# Changes to a nanobody at the strand edge of PilP

A strand edge poses two chemical problems for a binder: its backbone needs precisely placed hydrogen-bond partners, and the side chains beside it need a surface that fits them. At this site on the pilus assembly protein PilP, the strand carried nonpolar residues and the neighbouring loops included acidic ones. The binder was a 121-residue nanobody. All structures and effects on binding were predicted by a model, and none was measured.

Target sequence: MTQMNAGGTTPPNVASKATTRVPMSKNRPMVIGIFGPENDLTALVRLPGGKTTKVQRGERLTGKQVVRIDSEGLVLARGGREERLALP

Starting nanobody: QVQLQESGGGLVQPGGSLRLSCAASGRPLSLYTASWFRQAPGKEREFVAVAFRGIDITFYADSVQGRFTVSRDDAKNTVYLQMNSLKPEDTAVYYCAINPRNSATERGAYWGQGTQVTVSA

Predicted complex (target, then binder):
């Protein structure tokens, strides 16, 4: 079940060509790579501004804590709520 | 289907150099992230280096940073590991691994059979 376009922007309803507008409200980091020893993985992340950074479990990313990294992505937490960022 | 063949291992003195090769066959290497792992006797297999698919980014374990260089030649379907300034602690069987995702972990990887590197005075 893919559910996560909370606050997803409705595309403009009038386009003179087959171009679909991409919602500009997404301000999320993107996981672009994962590597390392099985119990100490590092995630390579592209930030919304285009900068690339590395994070490990326990570090902060966009004001949230990285609580888990596995071969498929990572999990962020803040205020008791968790959010998963998947490797595409 | 995809097969990996490592080569280039051997016996070398401390401070020496070796270049490992990993030839892929059956599928284009360009479809995969390529990585190296190693396993010393009595120890768990550990990550050494990664060359990600589709982006020009490499990373290394702290223990080899600055001494080892991973590279890939997709035209020759081969990934390499240049090992300089070798130490006895680098003694291990070195494994080439590939993954269709940008993930260089043990899960979901295809593995070669390994090549022995021995660094001994």
């Amino acid at each position: 079940m893919t559910q996560m376009n909370a606050g997803g922007t409705t595309p403009p309803n009038v386009a003179s060509k087959a171009t679909t507008r991409v919602p500009m409200s997404k301000n999320r980091p993107m996981v672009i790579g994962i590597f390392g020893p099985e119990n100490d993985l590092t995630a390579l992340v592209r930030l919304p501004g285009g900068k690339t950074t590395k994070v490990q479990r326990g570090e902060r990313l966009t004001g949230k804590q990285v609580v888990r990294i596995d071969s498929e992505g990572l999990v962020l937490a803040r205020g008791g709520r968790e959010e998963r960022l998947a490797l595409p | 289907q995809v097969q990996l063949q490592e080569s280039g291992g051997g016996l070398v003195q401390p401070g020496g150099s070796l270049r490992l090769s990993c030839a892929a066959s059956g599928r284009p290497l360009s479809l995969y992230t390529a990585s190296w792992f190693r396993q010393a006797p009595g120890k768990e297999r550990e990550f050494v280096a990664v060359a990600f698919r589709g982006i020009d980014i490499t990373f290394y374990a702290d223990s080899v940073q600055g001494r080892f260089t991973v590279s890939r030649d997709d035209a020759k379907n081969t990934v390499y590991l240049q090992m300089n300034s070798l130490k006895p602690e680098d003694t291990a069987v070195y494994y080439c691994a590939i993954n269709p995702r940008n993930s260089a972990t043990e899960r979901g990887a295809y593995w070669g059979q390994g090549t022995q590197v021995t660094v001994s005075a």

Residues were numbered sequentially along each chain, without an antibody numbering scheme. In the starting model, binder framework residue F47 and CDR2 covered the region around target F35, while CDR3 ran along target I32 and I34 and reached the loops. Each mutant was made from, and compared with, the best design up to that point, called the template.

## CDR3 and the CDR2 aromatic patch

The first mutant was N102->I/R107->D/A109->L. Binder N102 had hydrogen-bonded to the backbone of target I32 and paired its own backbone with target I34; R107 had rested on target S71, and A109 had no stable contact. Carrying these changes, the binder was predicted to bind far worse than the template. No reliable pose emerged, so new contacts could not be assigned. Isoleucine has no side-chain hydrogen-bond donor, which may have mattered, but the three effects could not be separated.

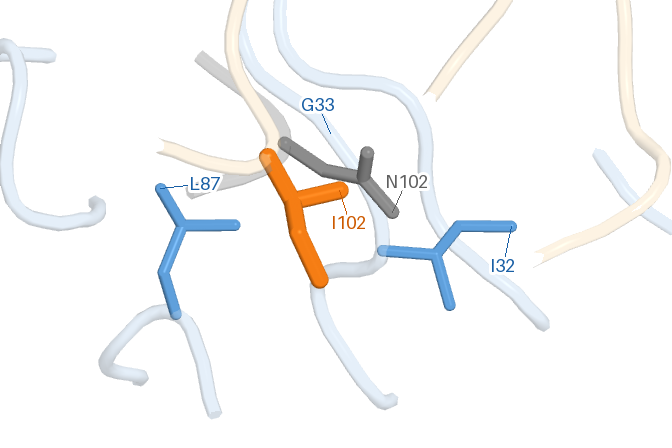
N102->I is shown near target I32, G33 and L87, with the old side chain in gray, the new one in orange and target residues in blue. The close-ups each come from a single predicted structure, whose polar contacts are dashed; a bond that most other predictions lack is treated as absent in the text.

In I55->F/F59->I/R107->W, binder I55 had only grazed target I32, F59 had spanned target F35, L44 and K54, and R107 had touched target S71. This mutant was expected to bind less tightly than the template. F55 settled against I32 and W107 against S71 and E72 of the target, but I59 kept only F35. Binder V50, F52 and R101 also lost contacts. The shorter reach at position 59 was one possible cause.

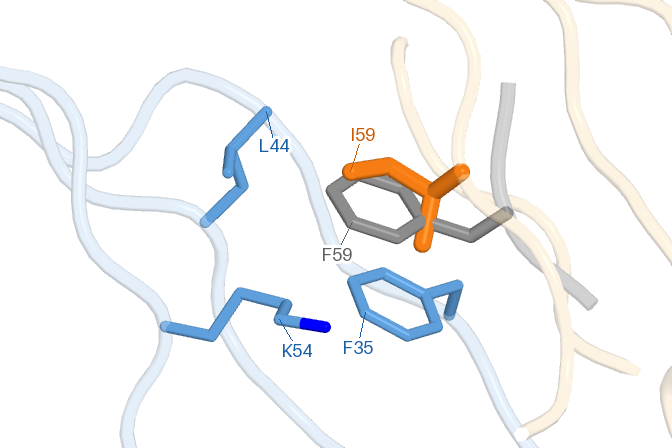
F59->I is shown with target F35, L44 and K54.

F52->I replaced a CDR2 ring that had lain over target G33, I34 and F35. In predicted binding, the mutant was severely impaired. I52 merely brushed target I32, G33 and L44, and binder I57, S103 and T105 lost contacts. New ones, including a salt bridge from binder D62 to target K54, did not compensate. A flat ring probably covered the strand at G33, which has no side chain, better than a branched group could.

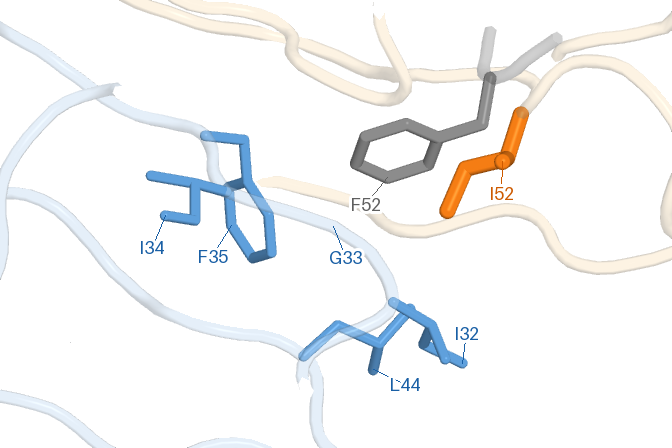
F52->I is shown with target I32, G33, I34, F35 and L44.

## CDR3 along the strand and loops

E106->L changed a binder glutamate whose backbone had hydrogen-bonded to target E38, with the two negative charges close together. All told, the mutant was predicted to bind more strongly. L106 packed against E38, and the hydrogen bond was gone. Relief of charge repulsion, along with the new packing, probably outweighed that loss. This mutant became the template.

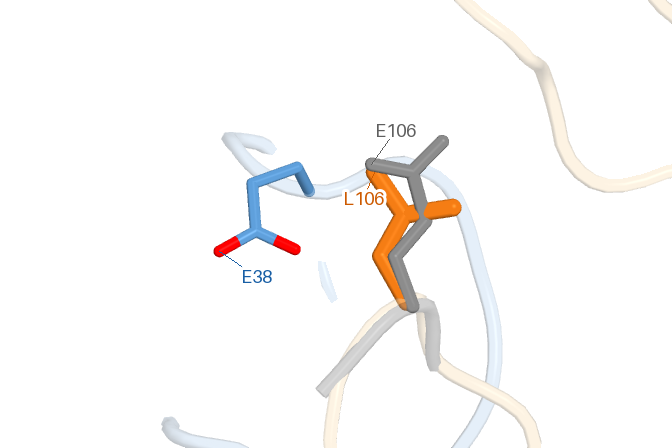
E106->L is shown with target E38.

N102->P/T105->E/L106->G altered the binder's link to target I32 and I34, the threonine lying against target L41 and S71, and the leucine on target E38. When these changes were introduced, the modelled complex was much weaker. P102 kept the backbone pairing with I34 and packed on target I32 and L87, but lacked the hydrogen bond to I32. E105 kept the threonine's partners, G106 had no lasting contact, and binder S103 lost its bond to S71. Lost bonding, lost packing and an acid near the target's acidic loop could each have contributed.

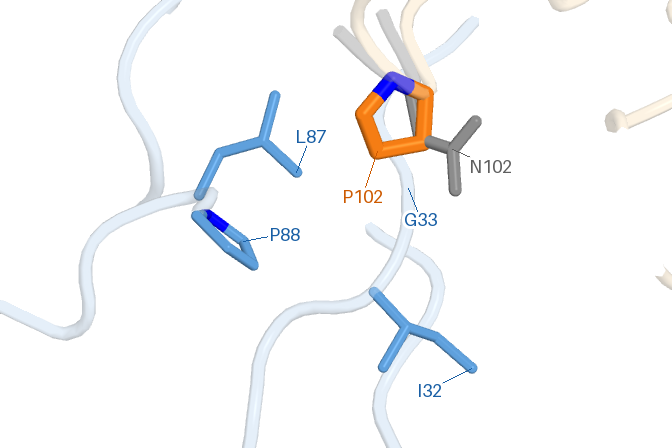
N102->P is shown with target I32, G33, L87 and P88.

N102->H changed only the asparagine bonded to target I32 and I34. Carrying histidine there, the binder was predicted to bind worse than the template. H102 preserved those bonds and binder T105 gained target I34, but binder F52 lost target L44 and S103 lost its bond to target S71. The larger ring may have displaced its neighbours, suggesting that size mattered as well as hydrogen bonding.

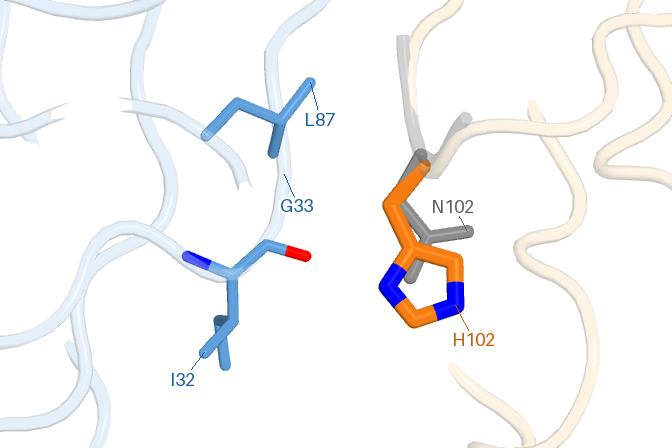
N102->H is shown with target I32, G33 and L87.

S103->N replaced a binder serine that had hydrogen-bonded to the backbone of target S71. The mutant was expected to bind about as well as the template. N103 made the same bond, while binder R101 gained one to the backbone of target P88 and T105 reached target I34. Either polar side chain apparently served in this setting, and the template was retained.

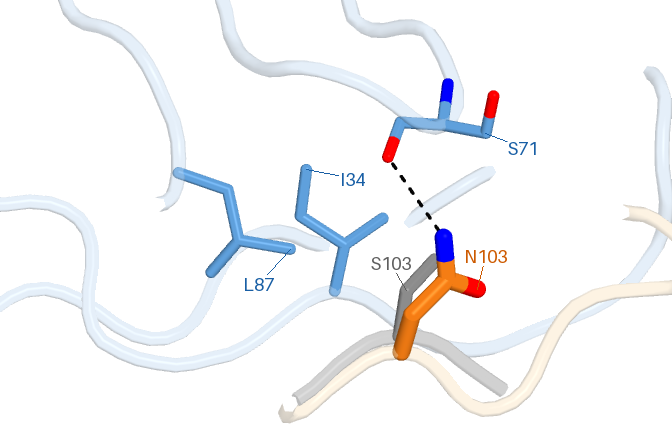
S103->N is shown with target I34, S71 and L87.

## The rim of the interface

A109->M changed a CDR3 residue with no stable target contact. Binding was predicted to improve. M109 made no stable contact either, and binder A104 lost its packing on target F35 and a backbone bond to target G36. The contacts did not explain the gain, though an indirect effect on the loop was possible. The template now carried L106 and M109.

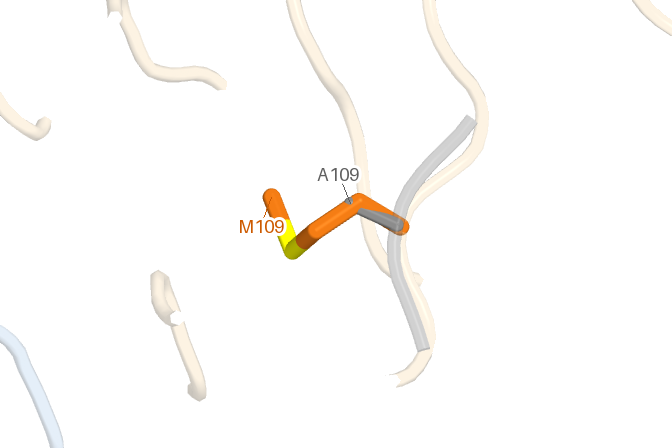
A109->M is shown, with no target residue close enough to be drawn.

D56->P changed a CDR2 residue that likewise lacked a lasting partner on the target. Overall, the mutant was predicted to bind essentially no differently. P56 also stayed clear, although binder A104 regained its backbone bond to target G36. The position apparently tolerated both loss of charge and a stiffer backbone. The change was not kept.

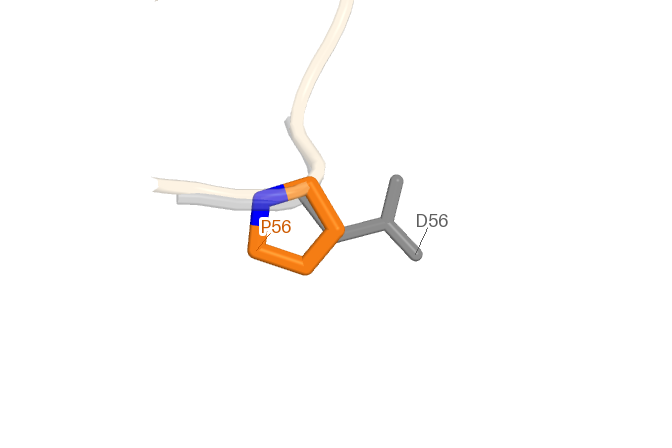
D56->P is shown, with no target residue near enough to appear.

## CDR3 around target S71 and E72

S103->A removed the binder hydroxyl that had bonded to the backbone of target S71. With this change, the modelled complex was about as tight as before. A103 made only glancing contact with target I34, S71 and L87, and binder A104 bonded to target G36. The serine's hydrogen bond therefore seemed dispensable in this template, which stayed unchanged.

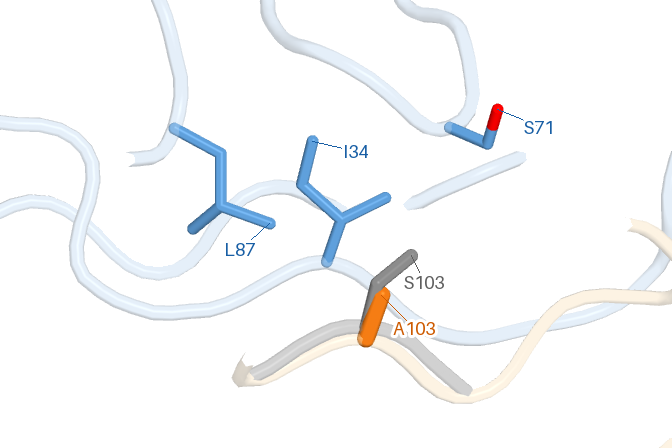
S103->A is shown with target I34, S71 and L87.

T105->Y enlarged the binder residue lying against target L41 and S71. Carrying tyrosine, the binder was predicted to bind far worse than the template. Y105 kept both partners and added a hydrogen bond to S71, and binder A104 and R107 gained contacts. However, binder S103 lost its bond to S71 and L106 left target E38. The ring was probably too bulky to fit without shifting the loop.

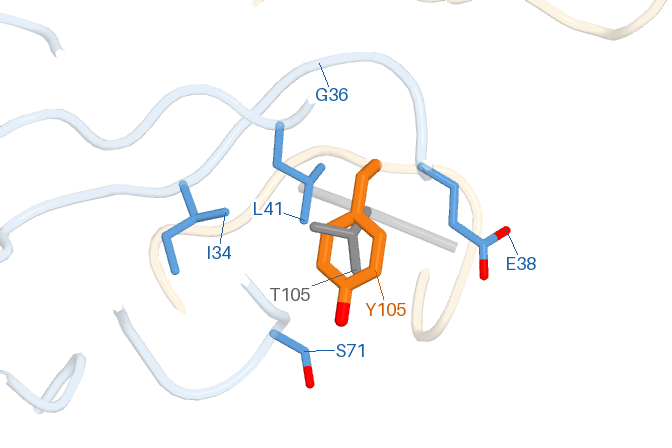
T105->Y is shown with target I34, G36, E38, L41 and S71.

In N102->P/R107->D/M109->P, binder N102 had bonded to target I32 and I34, R107 had by now only grazed target S71, and M109 had no stable contact. The mutant was expected to bind much less tightly than the template. P102 again traded the bond to I32 for packing on target I32 and L87. D107 hydrogen-bonded to S71, and P109 stayed off the target. The prolines may have strained CDR3, and the aspartate brought negative charge toward target E72, but neither effect was isolated.

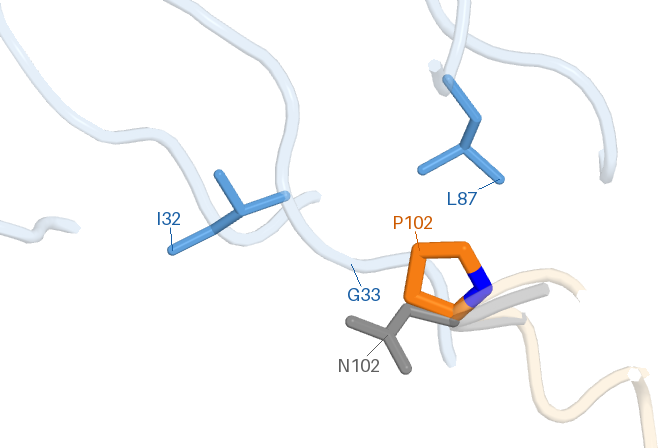
N102->P is shown with target I32, G33 and L87.

L31->G/I57->K/R101->L involved all three CDRs. Binder L31 had no stable contact and I57 had rested on target L44. R101 had formed a salt bridge with target E72, packed on target L87 and bonded to its backbone. In predicted binding, the mutant was improved. L101 packed against E72, G31 and K57 had no lasting contacts, and binder I55 settled on target I32. The arginine's polar contacts were thus not essential, perhaps because exposed charged groups are costly to strip of water. No single change could be credited, and all three entered the template.

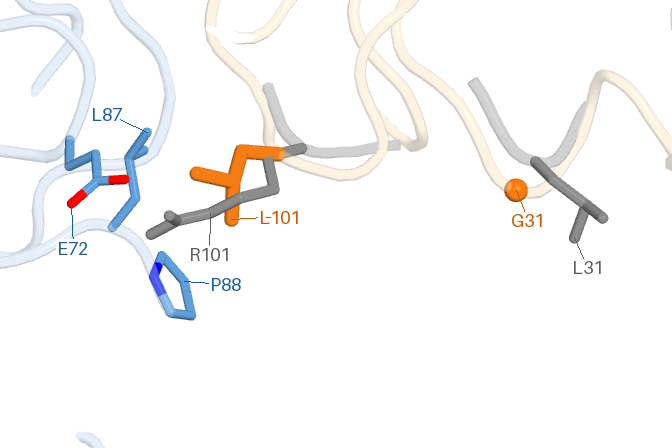
R101->L and L31->G are shown, with target E72, L87 and P88 drawn.

T105->Y was then made in this template, where the threonine still lay against target L41 and S71. All told, the mutant was predicted to bind far more weakly. Y105 kept those partners and reached target E38, while binder L106 again lost E38. The same result in two backgrounds supported a size limit at position 105.

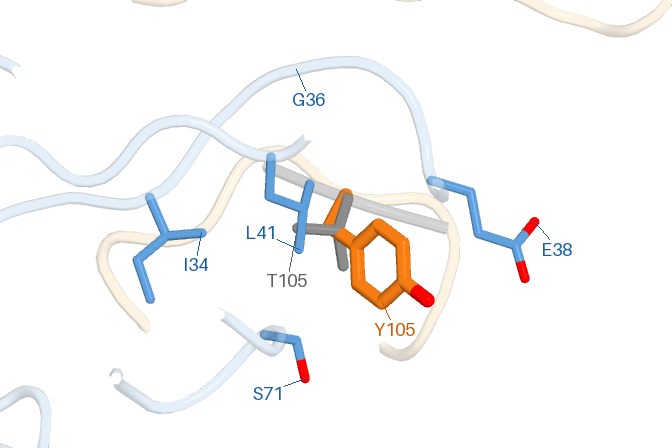
T105->Y is shown among target I34, G36, E38, L41 and S71.

## The middle of CDR3 and the strand backbone

N102->G removed the binder side chain that had bonded to the backbone of target I32. When it was introduced, the modelled complex was weaker. G102 still paired with target I34, and binder A104 and T105 gained packing, but binder F52 lost I34 and I55 lost I32. Backbone pairing alone appeared insufficient, and glycine may also have loosened the loop.

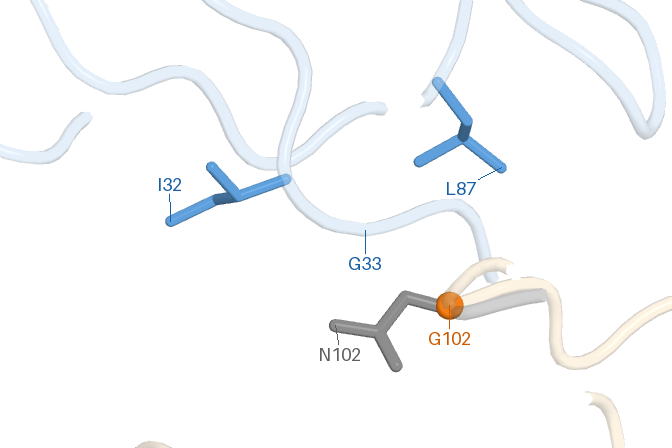
N102->G is shown with target I32, G33 and L87.

N102->P, this time alone, replaced the same asparagine bonded to target I32 and I34. Carrying proline, the binder was predicted to bind worse than the template. P102 kept the I34 pairing and packed on target I32 and L87, while binder K57 reached target T52. Binder F52 and I55 lost the same contacts as with glycine. Nonpolar packing apparently did not replace the asparagine's hydrogen bond.

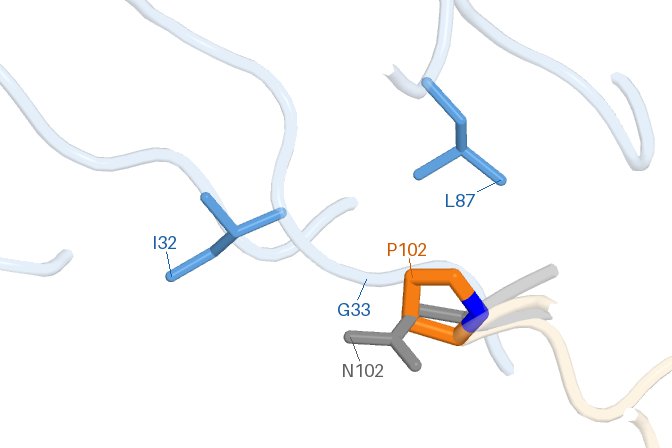
N102->P is shown beside target I32, G33 and L87.

S103->N was also repeated, with the serine still bonded to the backbone of target S71. Here the mutant was expected to bind less tightly than the template. N103 kept the bond, and binder A104, T105 and R107 gained packing, so the contacts did not account for the decline. Since this change had been neutral earlier, its effect seemed to depend on the surrounding sequence.

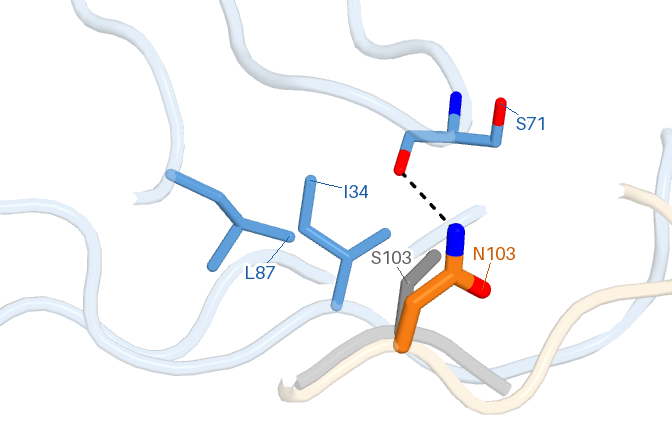
S103->N is shown beside target I34, S71 and L87.

In F59->M/L101->F/N102->L, binder F59 had covered target F35, L44 and K54, L101 had touched target E72, and N102 had bonded to target I32 and I34. Predicted binding was severely impaired. M59 kept the ring's partners, but F101 had no stable contact. L102 kept the I34 pairing and packed on I32 without bonding to it. Binder K57 and A104 gained packing, while I55 lost I32. The losses at positions 101 and 102 were plausible causes, though not separable.

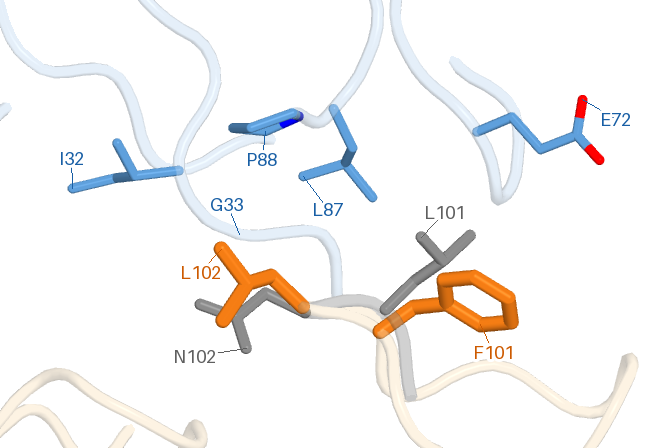
N102->L and L101->F are shown with target I32, G33, E72, L87 and P88.

## What the PilP site favored

The best design carried L31->G/I57->K/R101->L/E106->L/A109->M. It had a confidently modelled interface and was predicted to bind far better than the starting nanobody.

Final nanobody: QVQLQESGGGLVQPGGSLRLSCAASGRPLSGYTASWFRQAPGKEREFVAVAFRGIDKTFYADSVQGRFTVSRDDAKNTVYLQMNSLKPEDTAVYYCAINPLNSATLRGMYWGQGTQVTVSA

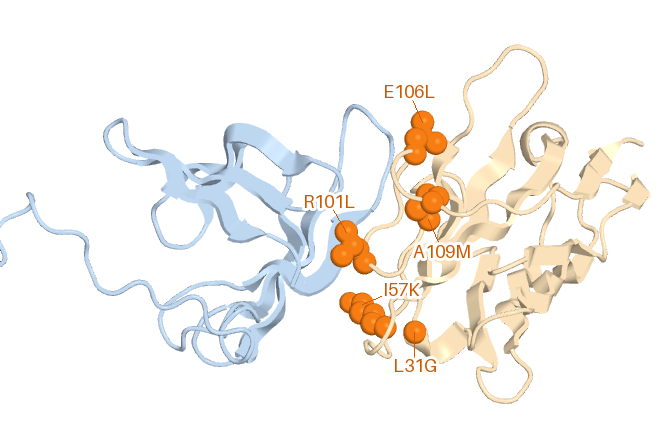
The whole final complex is shown with the target in pale blue, the binder in pale orange and side chains that differ from the start as orange spheres.

The predictions favored a nonpolar cover for the strand around target F35, supplied by binder F47, V50, F52 and F59, with I55 on target I32 and L44. Support for an aromatic ring was clearest at position 52; position 59 was changed only in combination.

Along the strand edge, they favored backbone pairing of binder positions 102 and 104 with target I34, and a compact asparagine at 102 bonded to the backbone of target I32. Histidine, glycine and proline each lowered predicted binding there. Toward the loops, the model preferred threonine to bulky tyrosine at 105, and leucine to glutamate at 106 beside target E38. Serine or alanine served at 103. Leucine at 101 was supported only as part of a triple change, and the benefit of methionine at 109 remained unexplained.

The features that the predictions disfavored were an acid next to target E38, extra bulk at binder positions 102 and 105, and loss of the ring at 52. Added contacts did not reliably offset a poorer fit at these positions.